# Recognition of a TetR-type protein by a helical minibinder

The target was an HTH tetR-type domain-containing protein, from a family best known as bacterial transcriptional regulators.

Target sequence: MGALRTPREKWVEAGLRALAEGGVEAVRVEALAKALGVTKGGFYGYFADRGALLTEMLDAWERESIDDVLERIEQEGTDPRDLDELARQFTFSLDHLIPIDLAVRDWARRDQAVAERLRRVDNRRMQLLRDAISTFCSDPDEVEARSLLAICAAIGSHFLAADHPGRTRAEVIAHAGVILSRPPGDAGR

The binder was a 63-residue miniprotein with three helices.

Starting sequence: SLLEAFKELERDIDDDAEDFYDRLIEAVREFIEENPDGKFSRPDKALILWMYFVANLVENAEE

The predicted pose of the binder on its target:
């Protein structure tokens, strides 16, 4: 809602919904045309082929997941209250990004170009975490390990189906947060 | 400083970890109020991002 979507953007948005719901195989021109209430011919007015749509879908996911975050962090005068939203964006804490990211990760298992794009996005996510953790942790090996565990907790919470006897997942994650936030060199740690 | 407050907050944690989450959010709020000009150093922004990241991990797990 809000800004009007161009017809091209509506195709990309429909493609991302299909990707999130059924994986890359569900992204089919005929199905998207039906979902949008338009003809298949309209698609070819905007995209040369299905591959062109898939590329623009990945571009949109990457932009929202990390490019916009990096741009906004570098802006002078960033309102610190906006930093909550930025943290949510790069760690897939936004409801609409979660299923898209998971679908891209699955797609990457079978497509080298997608895997390379995912690696670029995750490398940039890791760098944001390294920057953050290095404010309170000086050992680069420890910064790397904490960064890895933090992003794995964010991703893994959507995959790990294990029970936690006597605890909720949220309680376990809260303890993980304490562990990852503990400055090094404290006595008895 | 924000970093000093963050380190003391972790050091003082003897309660459950959910209390740590609430105290992180409060520490960020207090820091913002103490700096009404809204200009924050790169390290302060980075630490605030971490504190929100941790808080968001807990919130997401409740869903």
């Amino acid at each position: 809602m809000g800004a009007l979507r161009t017809p091209r953007e509506k195709w990309v948005e429909a493609g991302l919904r299909a990707l999130a719901e059924g994986g890359v195989e569900a992204v089919r021109v005929e199905a998207l045309a039906k979902a949008l209430g338009v003809t298949k011919g309209g698609f070819y007015g905007y995209f040369a082929d299905r591959g062109a749509l898939l590329t623009e879908m990945l571009d949109a996911w990457e932009r929202e997941s990390i490019d916009d975050v990096l741009e906004r962090i570098e802006q002078e005068g960033t309102d610190p209250r906006d930093l909550d939203e930025l943290a949510r964006q790069f760690t897939f804490s936004l409801d609409h990004l979660i299923p898209i990211d998971l679908a891209v990760r699955d797609w990457a298992r079978r497509d080298q170009a997608v895997a390379e794009r995912l690696r670029r996005v995750d490398n940039r996510r890791m760098q944001l975490l390294r920057d953050a953790i290095s404010t309170f942790c000086s050992d680069p090996d420890e910064v790397e390990a904490r960064s890895l565990l933090a992003i794995c907790a964010a991703i893994g919470s959507h995959f790990l189906a294990a029970d936690h006897p006597g605890r909720t997942r949220a309680e376990v994650i809260a303890h993980a947060g304490v562990i990852l936030s503990r400055p090094p060199g404290d006595a008895g740690r | 400083s924000l970093l000093e407050a963050f380190k003391e907050l972790e050091r003082d944690i003897d309660d459950d970890a959910e209390d740590f989450y609430d105290r992180l959010i409060e520490a960020v709020r207090e820091f913002i109020e103490e700096n009404p000009d809204g200009k924050f150093s790169r390290p302060d922004k980075a630490l605030i991002l971490w504190m929100y990241f941790v808080a968001n991990l807990v919130e997401n797990a409740e869903e």

The site on the target was mostly helical. Its nonpolar residues included Ile73, Leu83, Phe90, Leu128, Leu129, Phe136 and Val178, and its charged residues included Glu74, Asp84, Arg88, Asp131 and Arg182.

None of these binders was made or assayed, and all structures and outcomes are predictions. Each variant was compared with the parent sequence, meaning the best design up to that point.

## Leu3Ser and Trp50Leu

Leu3Ser in helix 1 and Trp50Leu in helix 3 together greatly reduced predicted binding. The tryptophan had lain among the target's Leu129, Ile133, Phe136, Ala150 and Leu180 and hydrogen-bonded to Ser181, whereas leucine reached only Ala132. Position 3 traded target Phe136 for Thr135. Loss of the large indole ring was probably the greater cost, although the pair did not separate the effects.

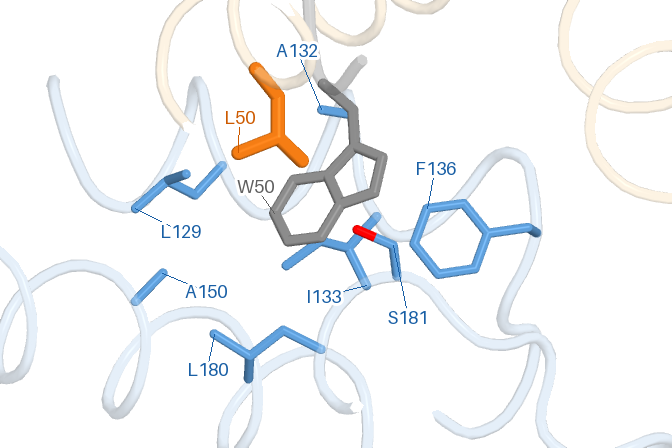
Trp50Leu, with the old side chain gray, the new one orange and target residues, including Leu129, Phe136 and Ser181, blue. Throughout, dashed lines are the polar contacts of just the one model drawn; the text counts only contacts that most of the models share.

## Phe6Tyr and Asn56Ser

The variant carrying Phe6Tyr in helix 1 and Asn56Ser in helix 3 underperformed in silico. Tyrosine stayed against target Phe136 and added a hydrogen bond to the backbone of Ser181, while the new serine only grazed target Thr91. Binder Glu10 lost its salt bridge to target Arg182, which may have outweighed the new bond.

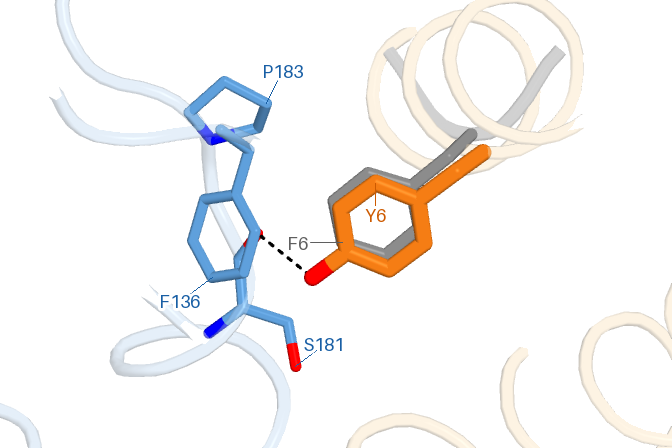
Phe6Tyr beside target Phe136, Ser181 and Pro183.

## Leu3Phe and Lys45Arg

With Leu3Phe and the helix 3 substitution Lys45Arg, the design was less likely to bind, by the model. Position 3 still met target Phe136, and arginine, like lysine, hydrogen-bonded to the backbone of target Ile73 and leaned on Leu83. Only a contact between binder Glu10 and target Pro183 disappeared, so the contacts explained little.

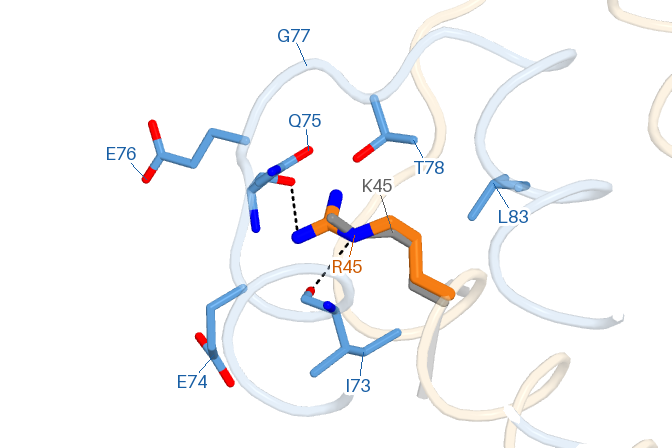
Lys45Arg near target Ile73, Glu74 and Leu83.

## Leu47Asn and Ile48Trp

Predicted binding fell sharply with the neighboring substitutions Leu47Asn and Ile48Trp. Position 47 had little target contact before or after, and tryptophan kept the isoleucine's contact with target Leu83 while adding Asp84. Farther away, binder Phe6, Glu10 and Phe20 each lost a contact. Asparagine's poor helix propensity or tryptophan's bulk may have disturbed how the helices sat together.

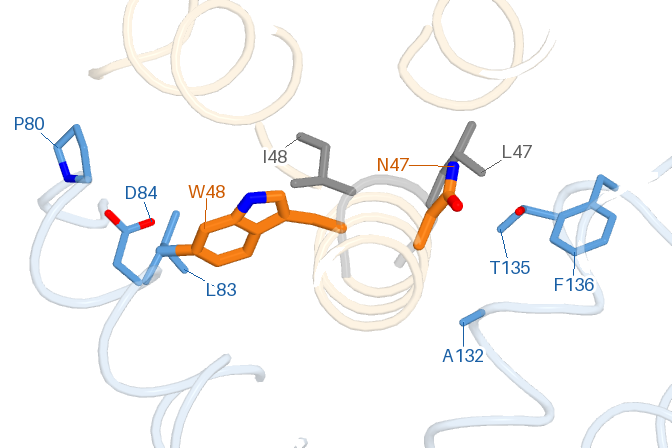
Leu47Asn and Ile48Trp with target Leu83, Asp84, Thr135 and Phe136.

## Ile32Thr

Ile32Thr, in helix 2, left predicted binding essentially unchanged. Isoleucine had rested on target Pro80, which the smaller, more polar threonine hardly reached. That contact therefore seemed dispensable, but the substitution offered no advantage and was not retained.

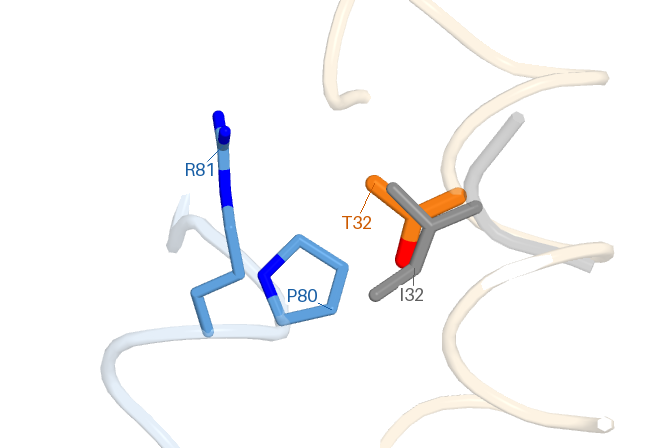
Ile32Thr beside target Pro80 and Arg81.

## Tyr52Leu

Tyr52Leu, in helix 3, underperformed by a wide margin in silico. Leucine preserved the contact with target Ala87, and the only loss was between binder Lys7 and target Pro183. These contacts did not account for so large an effect, though the broad ring may have helped seat the helix.

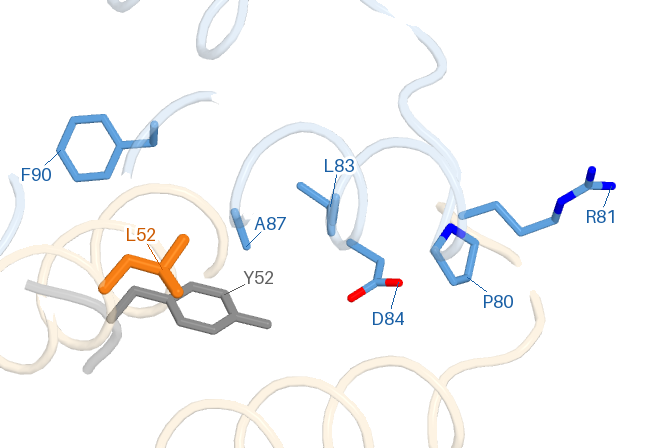
Tyr52Leu near target Leu83, Asp84 and Ala87.

## Leu49Phe

Leu49Phe, in helix 3, improved predicted binding, and this variant became the parent sequence. Leucine had engaged only Ile73 of the target, whereas phenylalanine also reached Leu86, Ala87, Phe90 and Leu128. The larger ring apparently filled this hydrophobic pocket more completely. Binder Asn56 also gained a hydrogen bond to the backbone of target Asp84.

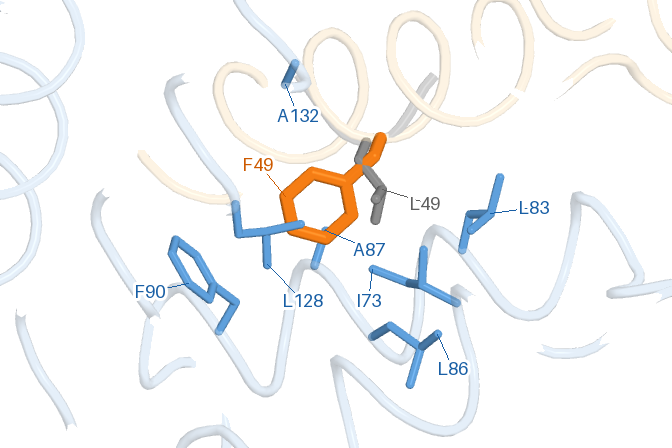
Leu49Phe among target Ile73, Leu86, Ala87, Phe90 and Leu128.

## Glu10Arg

The charge reversal Glu10Arg, in helix 1, reduced predicted binding. Arginine kept the glutamate's contacts with target Arg182 and Pro183 and added Phe136 and Ser181. It also placed a positive charge beside that target arginine, so repulsion may have cost more than the extra packing supplied.

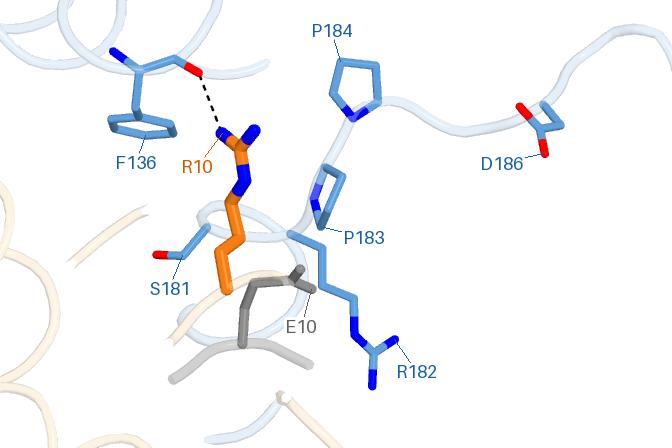
Glu10Arg with target Phe136, Ser181, Arg182 and Pro183.

## Tyr21Met

By the model, the helix 2 variant Tyr21Met was about as likely to bind as the parent sequence. Methionine still covered target Ala174 and Gly177 but gave up the hydroxyl's hydrogen bond to the Ala174 backbone. That bond appeared to matter little, and the parent sequence kept its tyrosine.

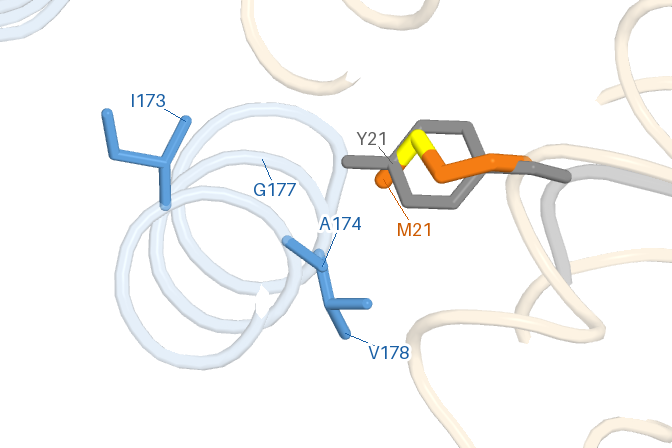
Tyr21Met beside target Ala174 and Gly177.

## Arg42Thr and Tyr52Glu

Combining Arg42Thr and Tyr52Glu in helix 3 made binding far less likely, by the model. The variant could not be placed reliably on the target, so its contacts were unknown. Previously, the arginine had paired with target Glu74 and the tyrosine had lain against Leu83 and Asp84. Removing a positive charge and adding a negative one plausibly suited this acidic region poorly.

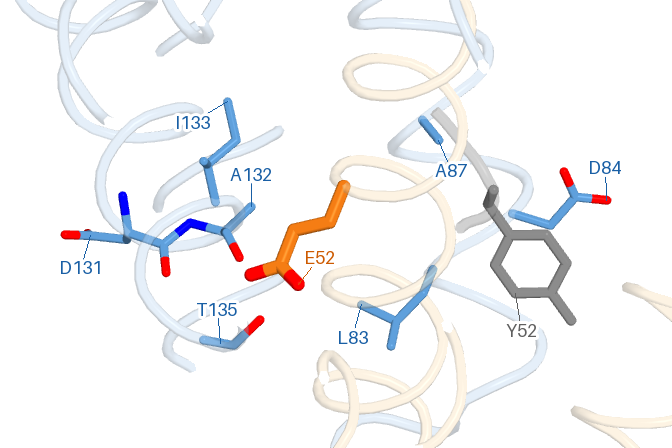
Tyr52Glu, with the variant laid onto the earlier pose, near target Leu83, Asp84 and Ala87.

## Phe49Asp

Phe49Asp severely reduced predicted binding. The ring's contacts with the hydrophobic pocket vanished, and aspartate ended up near the like charge of target Asp68. The binder shifted, losing its links to target Glu74, Pro80 and the Ile73 backbone. The cost of burying a carboxylate among nonpolar groups probably drove the rearrangement.

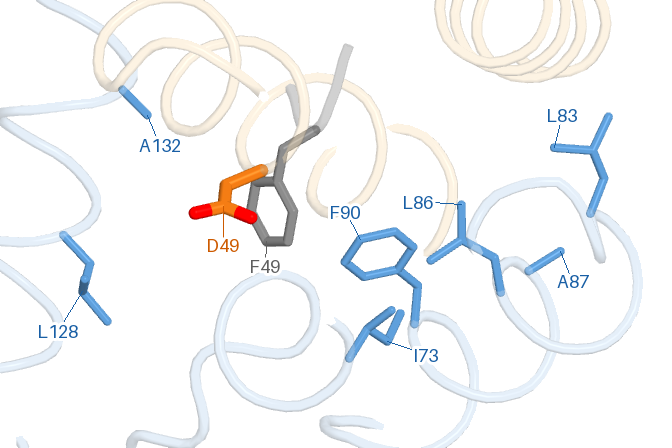
Phe49Asp with target Ile73, Phe90 and Leu128.

## Ala46Met and Val58Ile

The helix 3 pair Ala46Met and Val58Ile outperformed the parent sequence in silico, and both were carried forward. Alanine had only brushed the target, while methionine extended over its Leu128, Asp131 and Ala132. Isoleucine kept the valine's contacts with target Ile173 and Ala174. Fuller packing was a reasonable explanation, but neither substitution was tried alone.

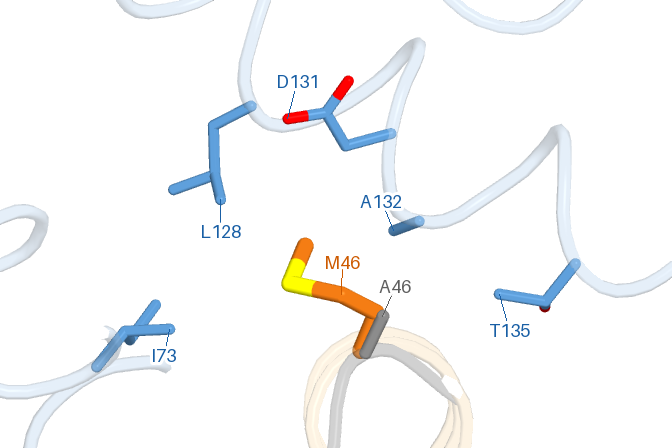
Ala46Met near target Leu128, Asp131 and Ala132.

## Leu3Phe and Arg42Asn

Predicted binding was reduced when Leu3Phe was paired with Arg42Asn. Phenylalanine again simply replaced leucine against target Phe136. The short, neutral asparagine gave up salt bridges to target Glu74 and Asp131 and found no stable partner. This was a likely cost, although Leu3Phe may have contributed.

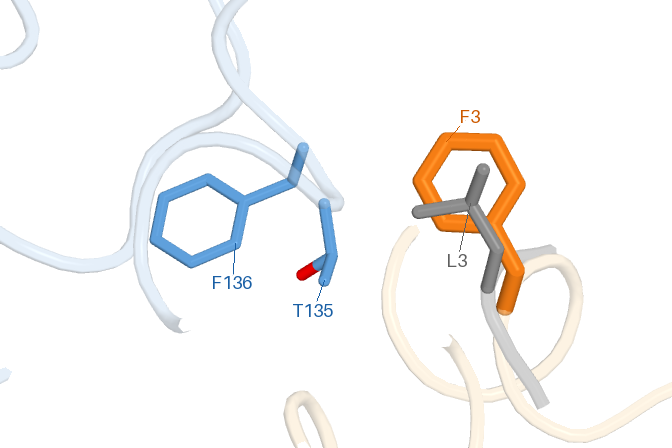
Leu3Phe beside target Thr135 and Phe136.

## Phe49Asp and Tyr52Phe

A variant with Phe49Asp and Tyr52Phe underperformed heavily in silico. Aspartate made no lasting target contact, and position 52 kept target Leu83 but lost Asp84. The binder shifted again, forming different salt bridges. Since Phe49Asp alone had behaved similarly, the result said little about the tyrosine hydroxyl.

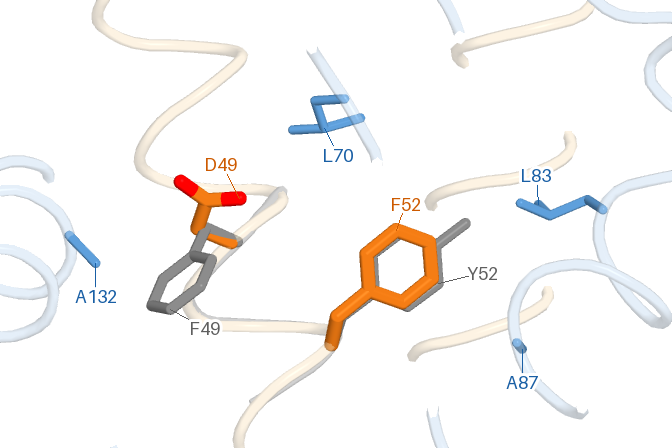
Phe49Asp and Tyr52Phe, with the old binder laid onto the new pose, near target Leu70, Leu83 and Ala87.

## Asp15Arg and Phe53Leu

Asp15Arg in a loop and Phe53Leu in helix 3 together lowered predicted binding. The aspartate had scarcely met target His175, and arginine found no steady contact. Leucine retained target Phe90 and Thr91 but fell short of Leu129, Ala150 and Ala154, suggesting that space occupied by the ring was left unfilled.

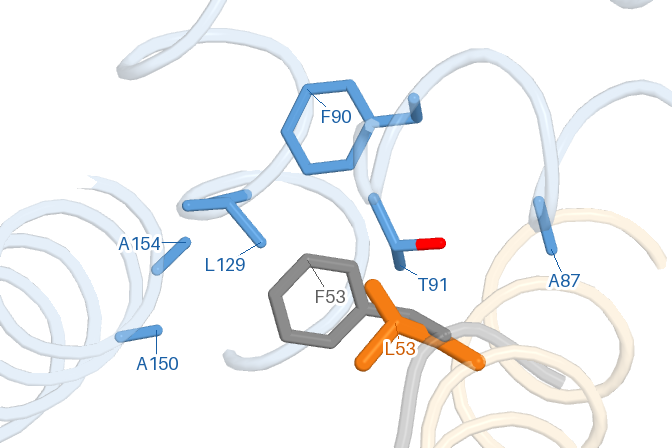
Phe53Leu among target Phe90, Thr91, Leu129, Ala150 and Ala154.

## Phe49Leu

The reversion Phe49Leu performed on a par with the parent sequence in silico and was not adopted. Leucine contacted target Leu86, Ala87 and Phe90 but missed Ile73 and Leu128. The ring's earlier advantage thus seemed to depend on context, perhaps because binder Met46 now also covered target Leu128.

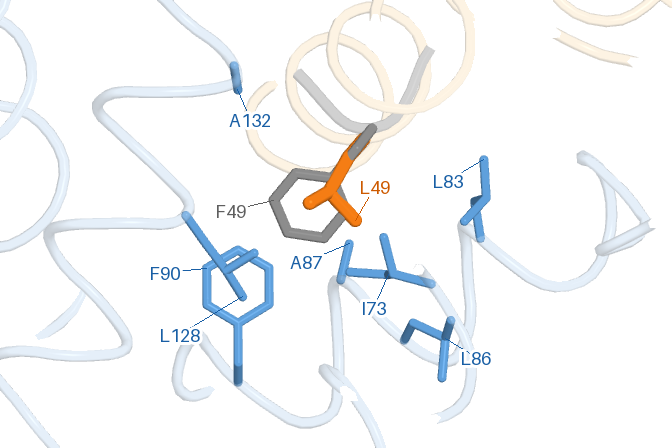
Phe49Leu with target Ile73, Leu86, Phe90 and Leu128.

## Ala17His and Phe53Met

With the loop substitution Ala17His alongside Phe53Met, the model found binding less likely. Histidine stayed on target His175 and exchanged Ala174 for Val178. Methionine held target Phe90 and Leu129 but lost Thr91, Ala150 and Ala154. Like leucine, it may have been too small a replacement for the ring, although both came with a second substitution.

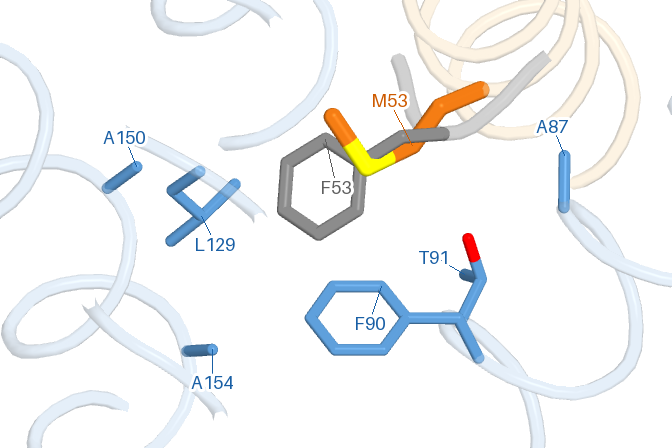
Phe53Met near target Phe90, Leu129, Ala150 and Ala154.

## Glu10Met and Glu59Arg

Glu10Met with the helix 3 substitution Glu59Arg improved predicted binding, and both were kept. Methionine gave up a salt bridge to target Arg182 but lay along Val178, Ser181, Arg182 and Pro183, broadening the contact without the charge that arginine had brought there. Position 59 switched its salt bridge from target Arg88 to Asp84, while remaining near the now like-charged Arg88. Either substitution, or both, could have supplied the gain.

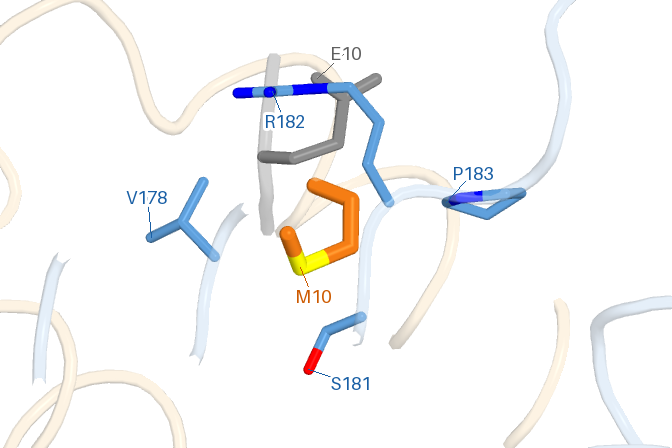
Glu10Met beside target Val178, Ser181, Arg182 and Pro183.

## The resulting design

The best design overall carried Glu10Met, Ala46Met, Leu49Phe, Val58Ile and Glu59Arg, and it far outperformed the starting sequence in silico. Its interface was modelled with confidence.

Final sequence: SLLEAFKELMRDIDDDAEDFYDRLIEAVREFIEENPDGKFSRPDKMLIFWMYFVANLIRNAEE

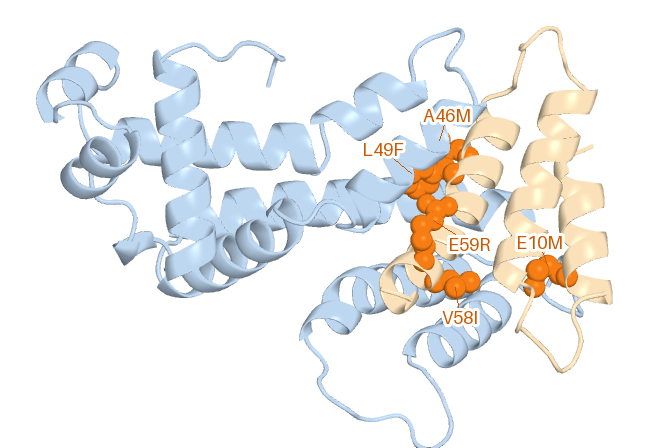
The whole final complex, with the target pale blue, the binder pale orange and side chains that differ from the start as orange spheres.

## What the target wanted from a binder

The predictions favored a broad hydrophobic face on binder helix 3. Its center was Trp50, which combined extensive packing with a hydrogen bond to target Ser181, together with Phe53 and a large nonpolar residue at position 49. Phenylalanine was preferred there at first, though leucine served about as well once Met46 and Ile58 were present. Tyrosine was strongly preferred to leucine at position 52.

Around this core, the favored binder had Arg42 facing target Glu74 and Asp131, Arg59 facing target Asp84, and an uncharged Met10 beside target Arg182. The evidence for these three choices, as for binder positions 46, 50, 53 and 58, came from paired substitutions. Binder positions 21 and 32 tolerated the replacements tried.

The predictions argued against a carboxylate at binder position 49, a positive charge at position 10 and smaller, nonaromatic side chains at positions 50, 52 and 53. An added hydrogen bond or extra bulk did not by itself ensure better predicted binding, and the favored designs extended nonpolar packing while keeping the aromatic core intact.